# Side-chain edits in a minibinder against bacterial DNA topoisomerase IV

The target was bacterial DNA topoisomerase IV.

Target sequence: MKKNKPYFNRLKIKILPLIIYFCSMKIKYFYLLITAVCFSSCYNPERKCADFKTGEFTFDYEINGEEKTGRFTRDKEFSVEYYENKIDSSSVRWINDCEFVLKSLNDQSSIHFKILETTKESYTFEYSNAVRDPKKELIVKRGTATRVK

Starting binder sequence: QPPSGAFLPFYLFRRLIRKLLREAGDDDDDDEDDDERKAKVQDKAFELLSAYSAEELEEYLDQ

Backbone model:
């Protein structure tokens, strides 16, 4: 597209808008890329484990293909579980903001819990045997509890 | 998405503990320390929770 031009000024004018367009498009893409990277890098929500130290919670489970919902409460000293027309109580001992031990008041079994993630109304957790056998691999199970109110 | 058996293993854990304690008492093993017996039972309960499904454990517990 090379025409010998008496319109050199017009070509400069047309080239100038193209340069501005490329600068604008590069700036837009650069800004969009920086924004995307910032959002991706900043996605690390803080765990708010202390918000779940007390309350009433439900959890879902499945037996024989049937979904069921259990309920428990936790206060500063005790956790009370409600299942199959029974009530089981445990003492609660917090190791840190996100880890606690339940010790059964009935049989003294001890289960260690670690909160992994929290939302506004729920937390996920791991639990394992609080009584360690260094000869055995630690068996870890996971669950989710949802606040009722 | 929902983790099946979130508190079901804990509920099953308590039932397993109680069943295993009854079975250990029937063997009349007086040489064992009470704390050692309870530790063995708790380890066994976790092994069963790891090895079997909730359905299989319910069948065992109903025996």
């Amino acid at each position: 597209m090379k025409k010998n031009k008496p319109y050199f000024n017009r070509l400069k004018i047309k080239i100038l808008p193209l340069i501005i367009y490329f600068c604008s498009m590069k700036i837009k893409y650069f800004y969009l890329l920086i924004t995307a990277v910032c959002f991706s890098s900043c996605y690390n929500p803080e765990r708010k484990c202390a918000d779940f130290k007390t309350g009433e919670f439900t959890f879902d489970y499945e037996i024989n293909g049937e979904e069921k919902t259990g309920r428990f409460t936790r206060d500063k000293e005790f956790s009370v579980e409600y299942y199959e027309n029974k009530i089981d109580s445990s003492s609660v001992r917090w190791i840190n903001d996100c880890e606690f031990v339940l010790k059964s008041l009935n049989d003294q079994s001890s289960i260690h819990f670690k909160i992994l993630e929290t939302t506004k109304e729920s937390y996920t957790f791991e639990y394992s045997n609080a009584v360690r056998d260094p000869k055995k691999e630690l068996i870890v199970k996971r669950g989710t509890a949802t606040r009722v109110k | 998405q929902p983790p099946s058996g979130a508190f079901l293993p804990f509920y099953l854990f308590r039932r397993l503990i109680r069943k295993l304690l009854r079975e250990a008492g029937d063997d009349d093993d007086d040489d064992e320390d009470d704390d050692e017996r309870k530790a063995k039972v708790q380890d066994k309960a976790f092994e069963l929770l790891s090895a079997y499904s909730a359905e299989e454990l319910e069948e065992y517990l109903d025996q």

All structures and changes in binding described here were computed from modelled complexes, not measured.

## The N-terminal loop and helices 1 and 2

The first variant changed binder Phe7 to Met in the N-terminal loop and Phe13 to Ser in helix 1. In the starting design, the initial reference, Phe7 lay against target Phe59 and Phe72, and Phe13 against target Ile111. The pair was predicted to be tolerated but was not kept. The variant could not be placed reliably on the target, so contacts offered no explanation.

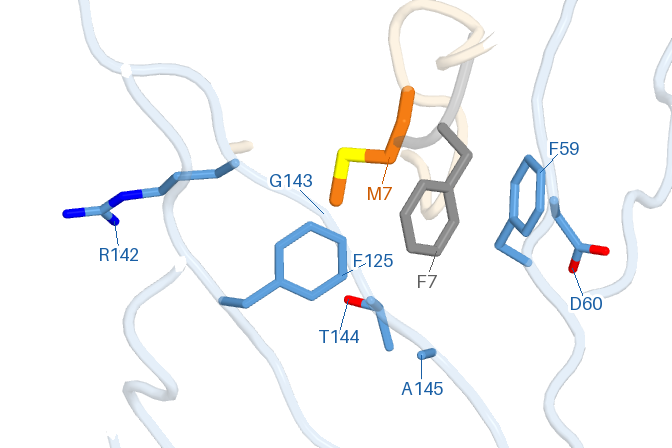
Phe7 to Met, overlaid on the reference pose near target Phe59, Phe125 and Arg142, with the old side chain gray, the new one orange and target residues blue. Here and below, any dashes link polar atoms that lie close in one sampled model; the text counts only contacts that most of the models share.

Next, Ala6 to Glu in the loop accompanied Glu47 to Lys in helix 2. Ala6 had only grazed the target, while Glu47 formed a salt bridge with target Lys136. These edits were predicted to be tolerated, leaving the reference unchanged. The binder shifted, with Lys47 against target Ile139 and Glu6 still peripheral, suggesting that the salt bridge was dispensable.

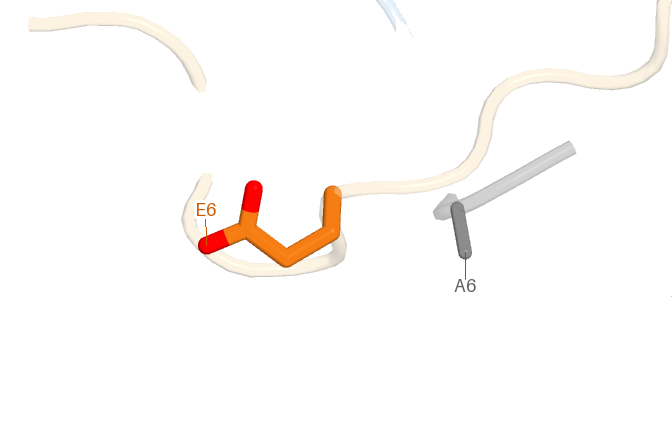
Ala6 to Glu, with the earlier binder overlaid on the new pose and no target residue near enough to draw.

Phe13 to Asp and Glu47 to Gln replaced the side chains that met target Ile111 and Lys136, respectively. The combination was predicted to be damaging and gave no dependable pose. Placing a carboxylate beside a hydrophobic isoleucine was a plausible cost, although the two edits were not separated.

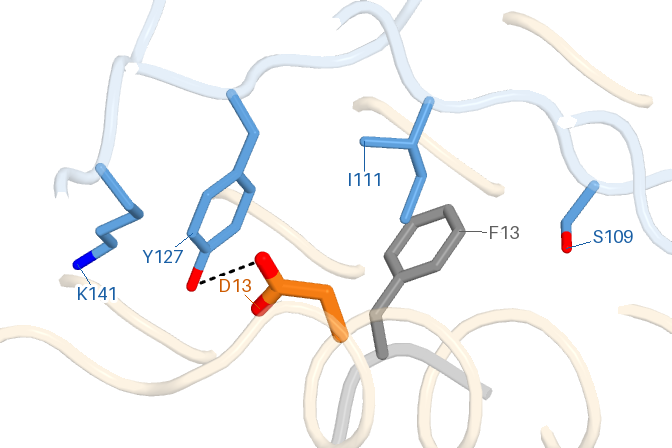
Phe13 to Asp, with target Ser109, Ile111, Tyr127 and Lys141.

In helix 2, Phe46 to Met was paired with Glu47 to Phe. Phe46 had rested on target Ser128, Asn129 and Ile139, beside the Glu47 salt bridge. The prediction was that both together were tolerated, and neither was retained. Met46 reached target Tyr127, Ser128, Ile139 and Lys141, whereas Phe47 found no lasting partner. Flexible, nonpolar methionine apparently covered much of the surface the ring had occupied.

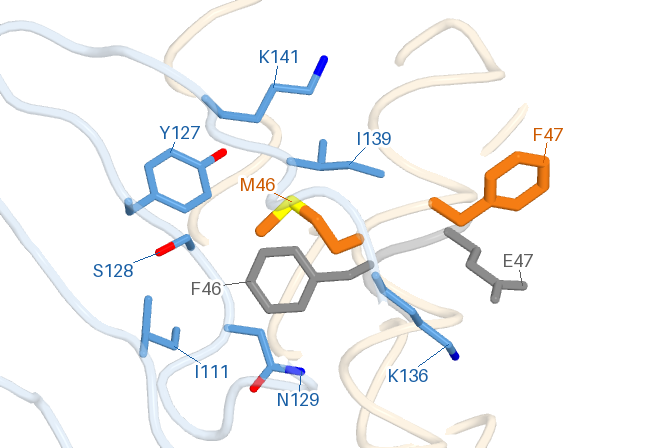
Phe46 to Met and Glu47 to Phe, near target Tyr127, Ser128, Lys136 and Ile139.

Phe13 to Leu, made alone, exchanged the ring on target Ile111 for a smaller aliphatic group. It was predicted to be advantageous, and this variant became the reference. Leu13 kept the Ile111 contact and added target Tyr127, which binder Pro9 gave up. Binder Leu49 also settled against target Lys141, and Ala39 gained a backbone hydrogen bond to target Asn129. Leucine may have fitted this hydrophobic patch in a way that let helix 2 sit more snugly.

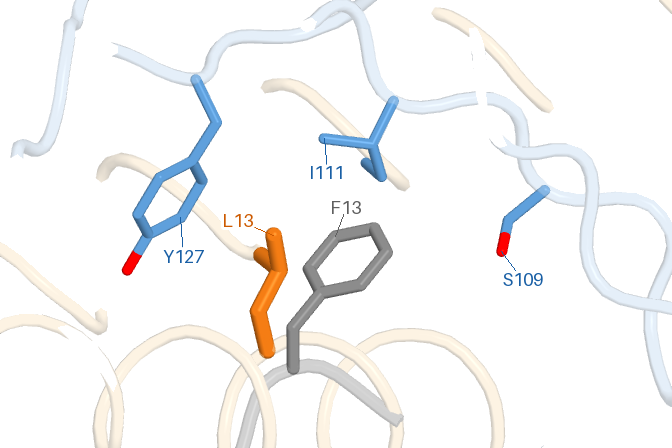
Phe13 to Leu, with target Ser109, Ile111 and Tyr127.

Leu49 to Arg altered the helix 2 residue now lying against target Lys141. The edit was predicted to be strongly damaging. No reliable pose emerged, but repulsion between arginine and the target lysine was a likely cause. Leucine can contact the hydrocarbon portion of a lysine without that penalty.

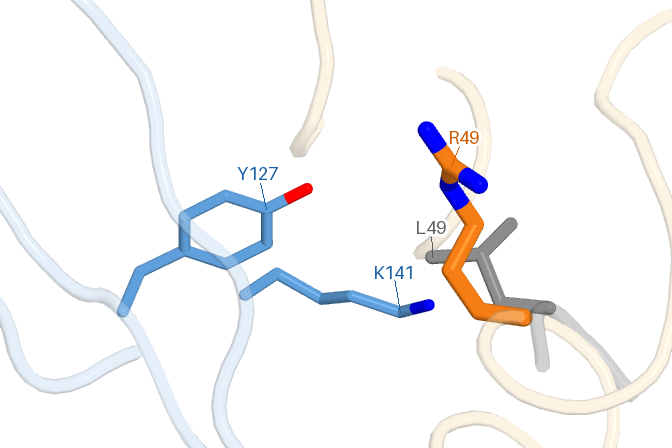
Leu49 to Arg, with target Tyr127 and Lys141.

Arg14 to Phe replaced a helix 1 residue that formed a salt bridge with target Glu81, touched Asp88 and hydrogen-bonded to Ser90 and Ser104. Predicted to be advantageous, it was carried forward. The binder moved, and Phe14 nestled among target Leu102, Ser104, Ser109, Ser110 and Ile111. Binder Phe7 gained target Tyr61, Tyr127 and Arg142, while binder Leu8 left target Tyr61 and Ile63. Nonpolar burial and the reseated loop probably outweighed the lost polar bonds, which must compete with water.

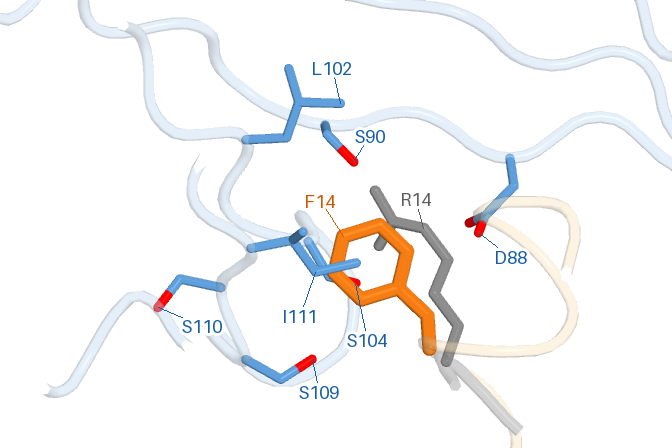
Arg14 to Phe, near target Asp88, Leu102, Ser104 and Ile111.

## The edges of the interface

Ala6 to Ser was combined with Glu55 to Ser in helix 3. Ala6 had brushed target Lys141, and Glu55 had leaned on target Ile63 and Asn64. The edits were predicted to be tolerated and were not adopted. Ser6 stayed marginal, and Ser55 touched only Asn64, so the Ile63 contact seemed to matter little.

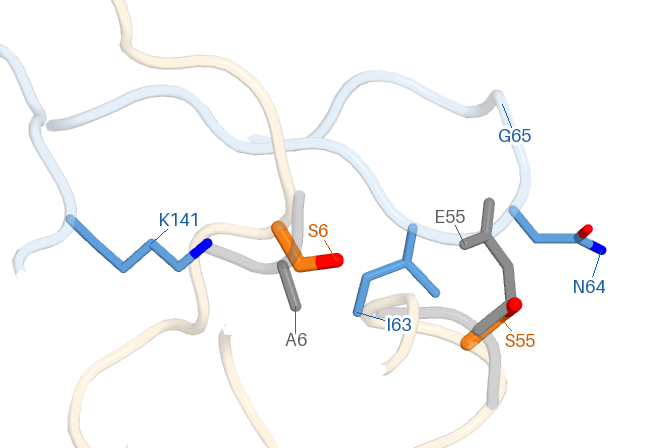
Glu55 to Ser and Ala6 to Ser, with target Ile63, Asn64, Gly65 and Lys141.

Asp43 to Glu lengthened a helix 2 side chain that hydrogen-bonded to target Asn129 and paired with Lys136, close to the like-charged Asp133. This was predicted to be strongly damaging. Glu43 kept the salt bridge but not the hydrogen bond, and binder Phe7 and Phe14 lost target Tyr61 and Ser109, respectively. In this reference, the shorter acid may have helped position the binder through Asn129.

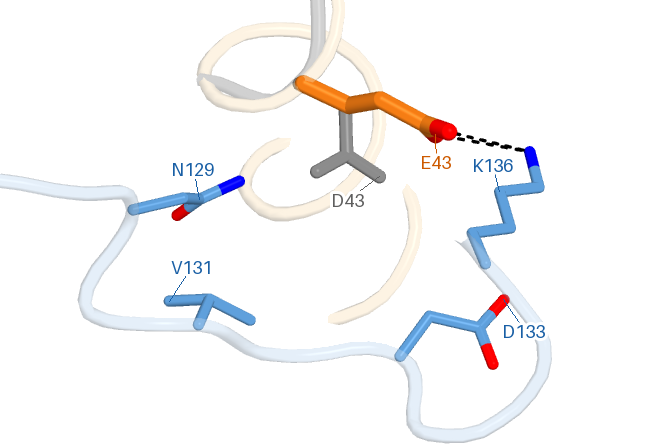
Asp43 to Glu, with target Asn129, Val131, Asp133 and Lys136.

## The loop and helix 1 against the target strands

Leu8 to Phe enlarged a loop residue that engaged target Tyr127 through a backbone hydrogen bond. The predicted effect was severely damaging. Phe8 lost that bond and only skimmed Tyr127, while binder Phe7 parted from target Tyr61 and Arg142, and binder Phe10 from target Phe72. The ring probably disturbed the path of the loop, showing how a side chain can matter even where the backbone makes the contact.

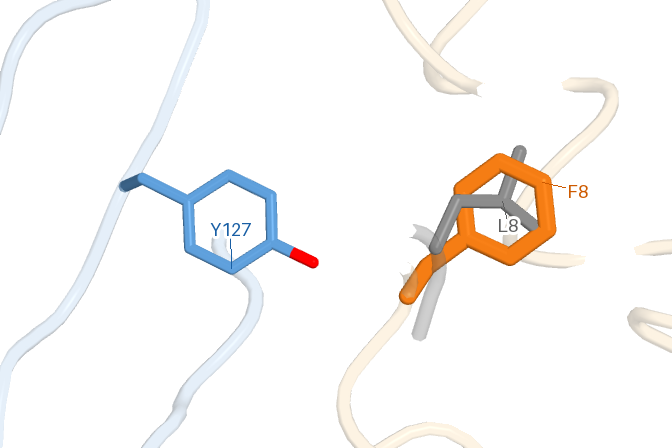
Leu8 to Phe, with target Tyr127.

Phe14 to Ala cut back the helix 1 side chain lying among target Leu102, Ser104, Ser109, Ser110 and Ile111. It was predicted to be highly damaging, and the binder's placement became uncertain. A methyl group presumably could not fill the site, implying that the earlier gain required the added ring and not simply the removal of arginine.

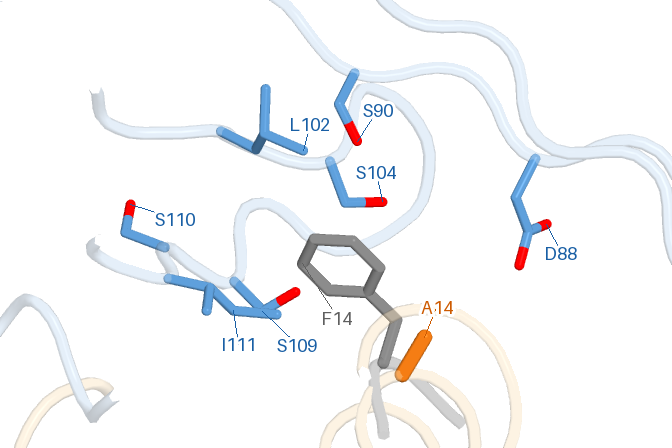
Phe14 to Ala, near target Leu102, Ser104, Ser109 and Ile111.

Phe7 to Ile changed the loop residue that spanned target Phe59, Tyr61, Phe125, Tyr127 and the strand from Lys141 to Gly143. The edit was predicted to be strongly damaging. Ile7 held on to Arg142 alone. Hydrophobicity was evidently insufficient, perhaps because a short, β-branched side chain could not reach into the aromatic cluster.

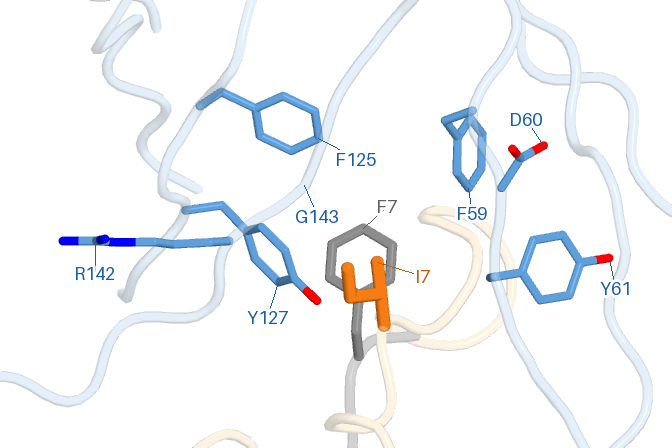
Phe7 to Ile, near target Phe59, Tyr61, Phe125, Tyr127 and Arg142.

Phe10 to Leu in helix 1 came with Glu55 to Asp in helix 3. Phe10 had contacted target Phe59, Phe72, Glu81, Phe113, Phe125 and Tyr127, while Glu55 touched target Ile63 and Asn64. Together they were predicted to be advantageous, and both entered the reference. Leu10 preserved a backbone hydrogen bond to target Glu81 and lay against Ile111, Phe113 and Tyr127. Asp55 hydrogen-bonded to the backbone of target Asn64, and binder Phe46 gained target Ile111. Either a better hydrophobic fit or the new hydrogen bond could have been responsible.

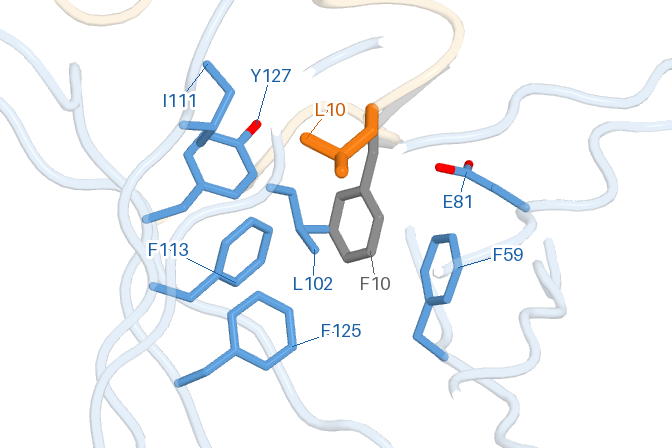
Phe10 to Leu, near target Glu81, Ile111, Phe113 and Tyr127.

## Helix 2 beside target Lys136

Asp43 to Glu was then made in the updated reference, where Asp43 still paired with target Lys136 near Asp133 but lacked the hydrogen bond to Asn129. Here it was predicted to be tolerated, though it was not kept. Glu43 maintained the salt bridge, and no contacts were lost elsewhere. The contrast with the earlier result suggested that the extra length was costly mainly when there was an Asn129 bond to break.

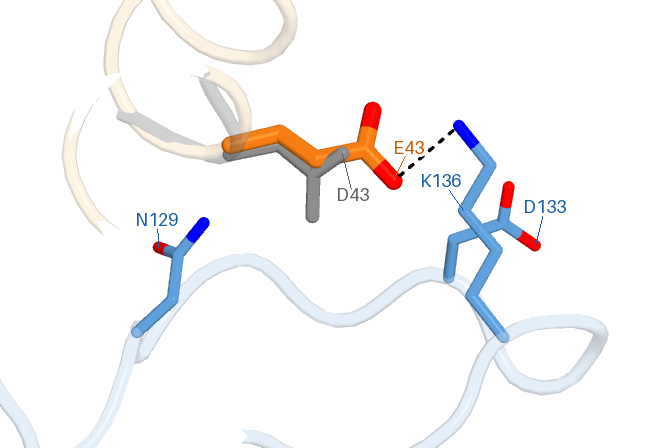
Asp43 to Glu, with target Asn129, Asp133 and Lys136.

## The surface around target Tyr127

Phe7 to Glu was tested with Asp55 to His. Phe7 had rested on target Phe59, Phe125, Tyr127, Lys141 and Gly143, and Asp55 had bonded to the backbone of target Asn64. The pair was predicted to be severely damaging. Glu7 made only glancing contacts, and His55 touched target Ile63 and Asn64 without the hydrogen bond. Binder Leu8 and Leu49 also lost their backbone bonds to the target. A charge was probably ill suited to the aromatic cluster, although His55 may have shared the blame.

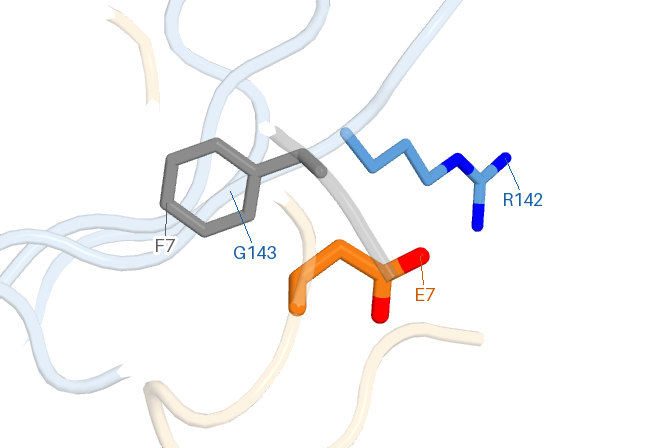
Phe7 to Glu, with the earlier binder overlaid on the new pose beside target Arg142 and Gly143.

Phe7 to Pro put a small, rigid ring at that same aromatic site. On its own, it was predicted to be strongly damaging. Pro7 met target Phe59, Phe125, Arg142 and Gly143 but not Tyr127 or Lys141, and binder Asp43 lost its salt bridge to target Lys136. Proline likely lacked the necessary reach and may also have constrained the loop.

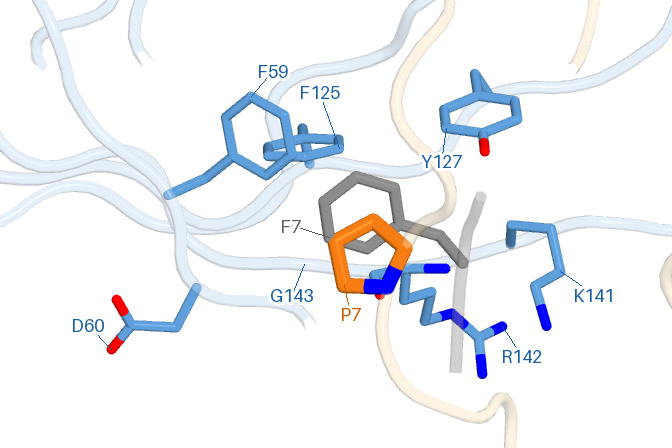
Phe7 to Pro, near target Phe59, Phe125, Tyr127 and Arg142.

Ala6 to Met and Leu13 to Val changed a loop residue just touching target Lys141 and a helix 1 residue bridging target Ile111 and Tyr127. This variant was predicted to be damaging. Met6 reached target Glu62, but Val13 retained only Tyr127, and binder Arg18 lost a salt bridge to target Asp107. Valine is shorter than leucine and less favorable in helices, a plausible explanation that could not be separated from the effect of Met6.

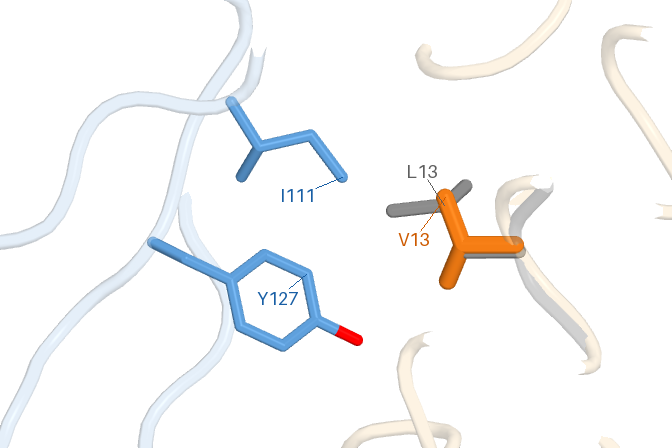
Leu13 to Val, with target Ile111 and Tyr127.

## Helix 2 beside the target's Asp107–Ser109 loop

Asp33 to Ser, in the loop before helix 2, was combined with Lys38 to Gln within the helix. Asp33 had no persistent partner on the target, and Lys38 lightly touched target Asp107 and Gln108. The edits were predicted to be advantageous, and both were kept. Ser33 remained unengaged, while Gln38 lay against target Gln108 and hydrogen-bonded to Ser109. Binder Gln42 also gained target Val131. The neutral amide appeared to suit this polar loop, although an indirect contribution from Ser33 could not be excluded.

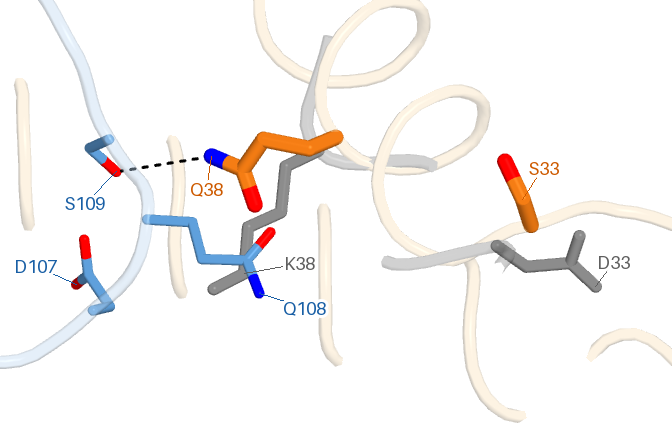
Lys38 to Gln and Asp33 to Ser, with target Asp107, Gln108 and Ser109.

## The interface as a whole

This last variant was the best overall and was predicted to be far better than the starting design. It carried Phe10 to Leu, Phe13 to Leu, Arg14 to Phe, Asp33 to Ser, Lys38 to Gln and Glu55 to Asp.

Final binder sequence: QPPSGAFLPLYLLFRLIRKLLREAGDDDDDDESDDERQAKVQDKAFELLSAYSADELEEYLDQ

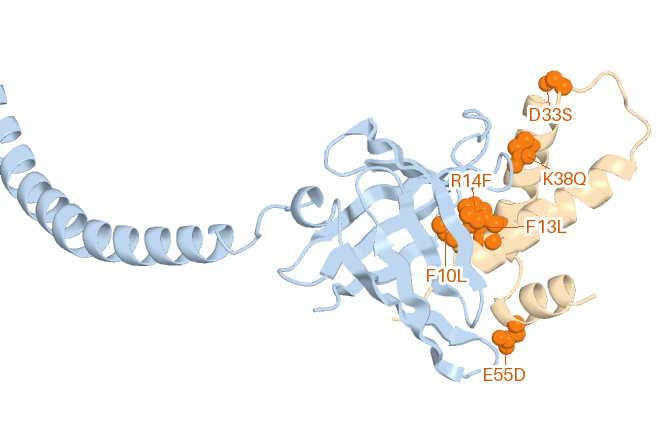
The final complex, with the target pale blue, the binder pale orange and side chains that differ from the start as orange spheres.

The predictions favored a hydrophobic center with side chains matched in shape to their sites. Binder Phe7 belonged among target Phe59, Tyr61, Phe125 and Tyr127, and binder Phe14 beside target Ser104, Ser109 and Ile111. Leucine was preferred over phenylalanine at binder positions 8 and 13 and, as part of a paired edit, at position 10. Helix 2 extended this surface with Leu49 against target Lys141 and a large nonpolar residue at position 46.

Around that center, the favored designs placed polar groups within hydrogen-bonding reach: binder Gln38 at target Ser109, Gln42 and Asp43 at target Asn129, and Asp55 at the backbone of target Asn64. Support for Gln38 and Asp55 came only from paired edits, and Gln42 was never varied. Binder positions 6 and 47 appeared more permissive. The predictions argued against isoleucine or proline at position 7, alanine at 14, arginine at 49 and lengthening Asp43 while it bonded to target Asn129. With less certainty, they also disfavored acidic residues at positions 7 and 13, which faced the target's hydrophobic surface.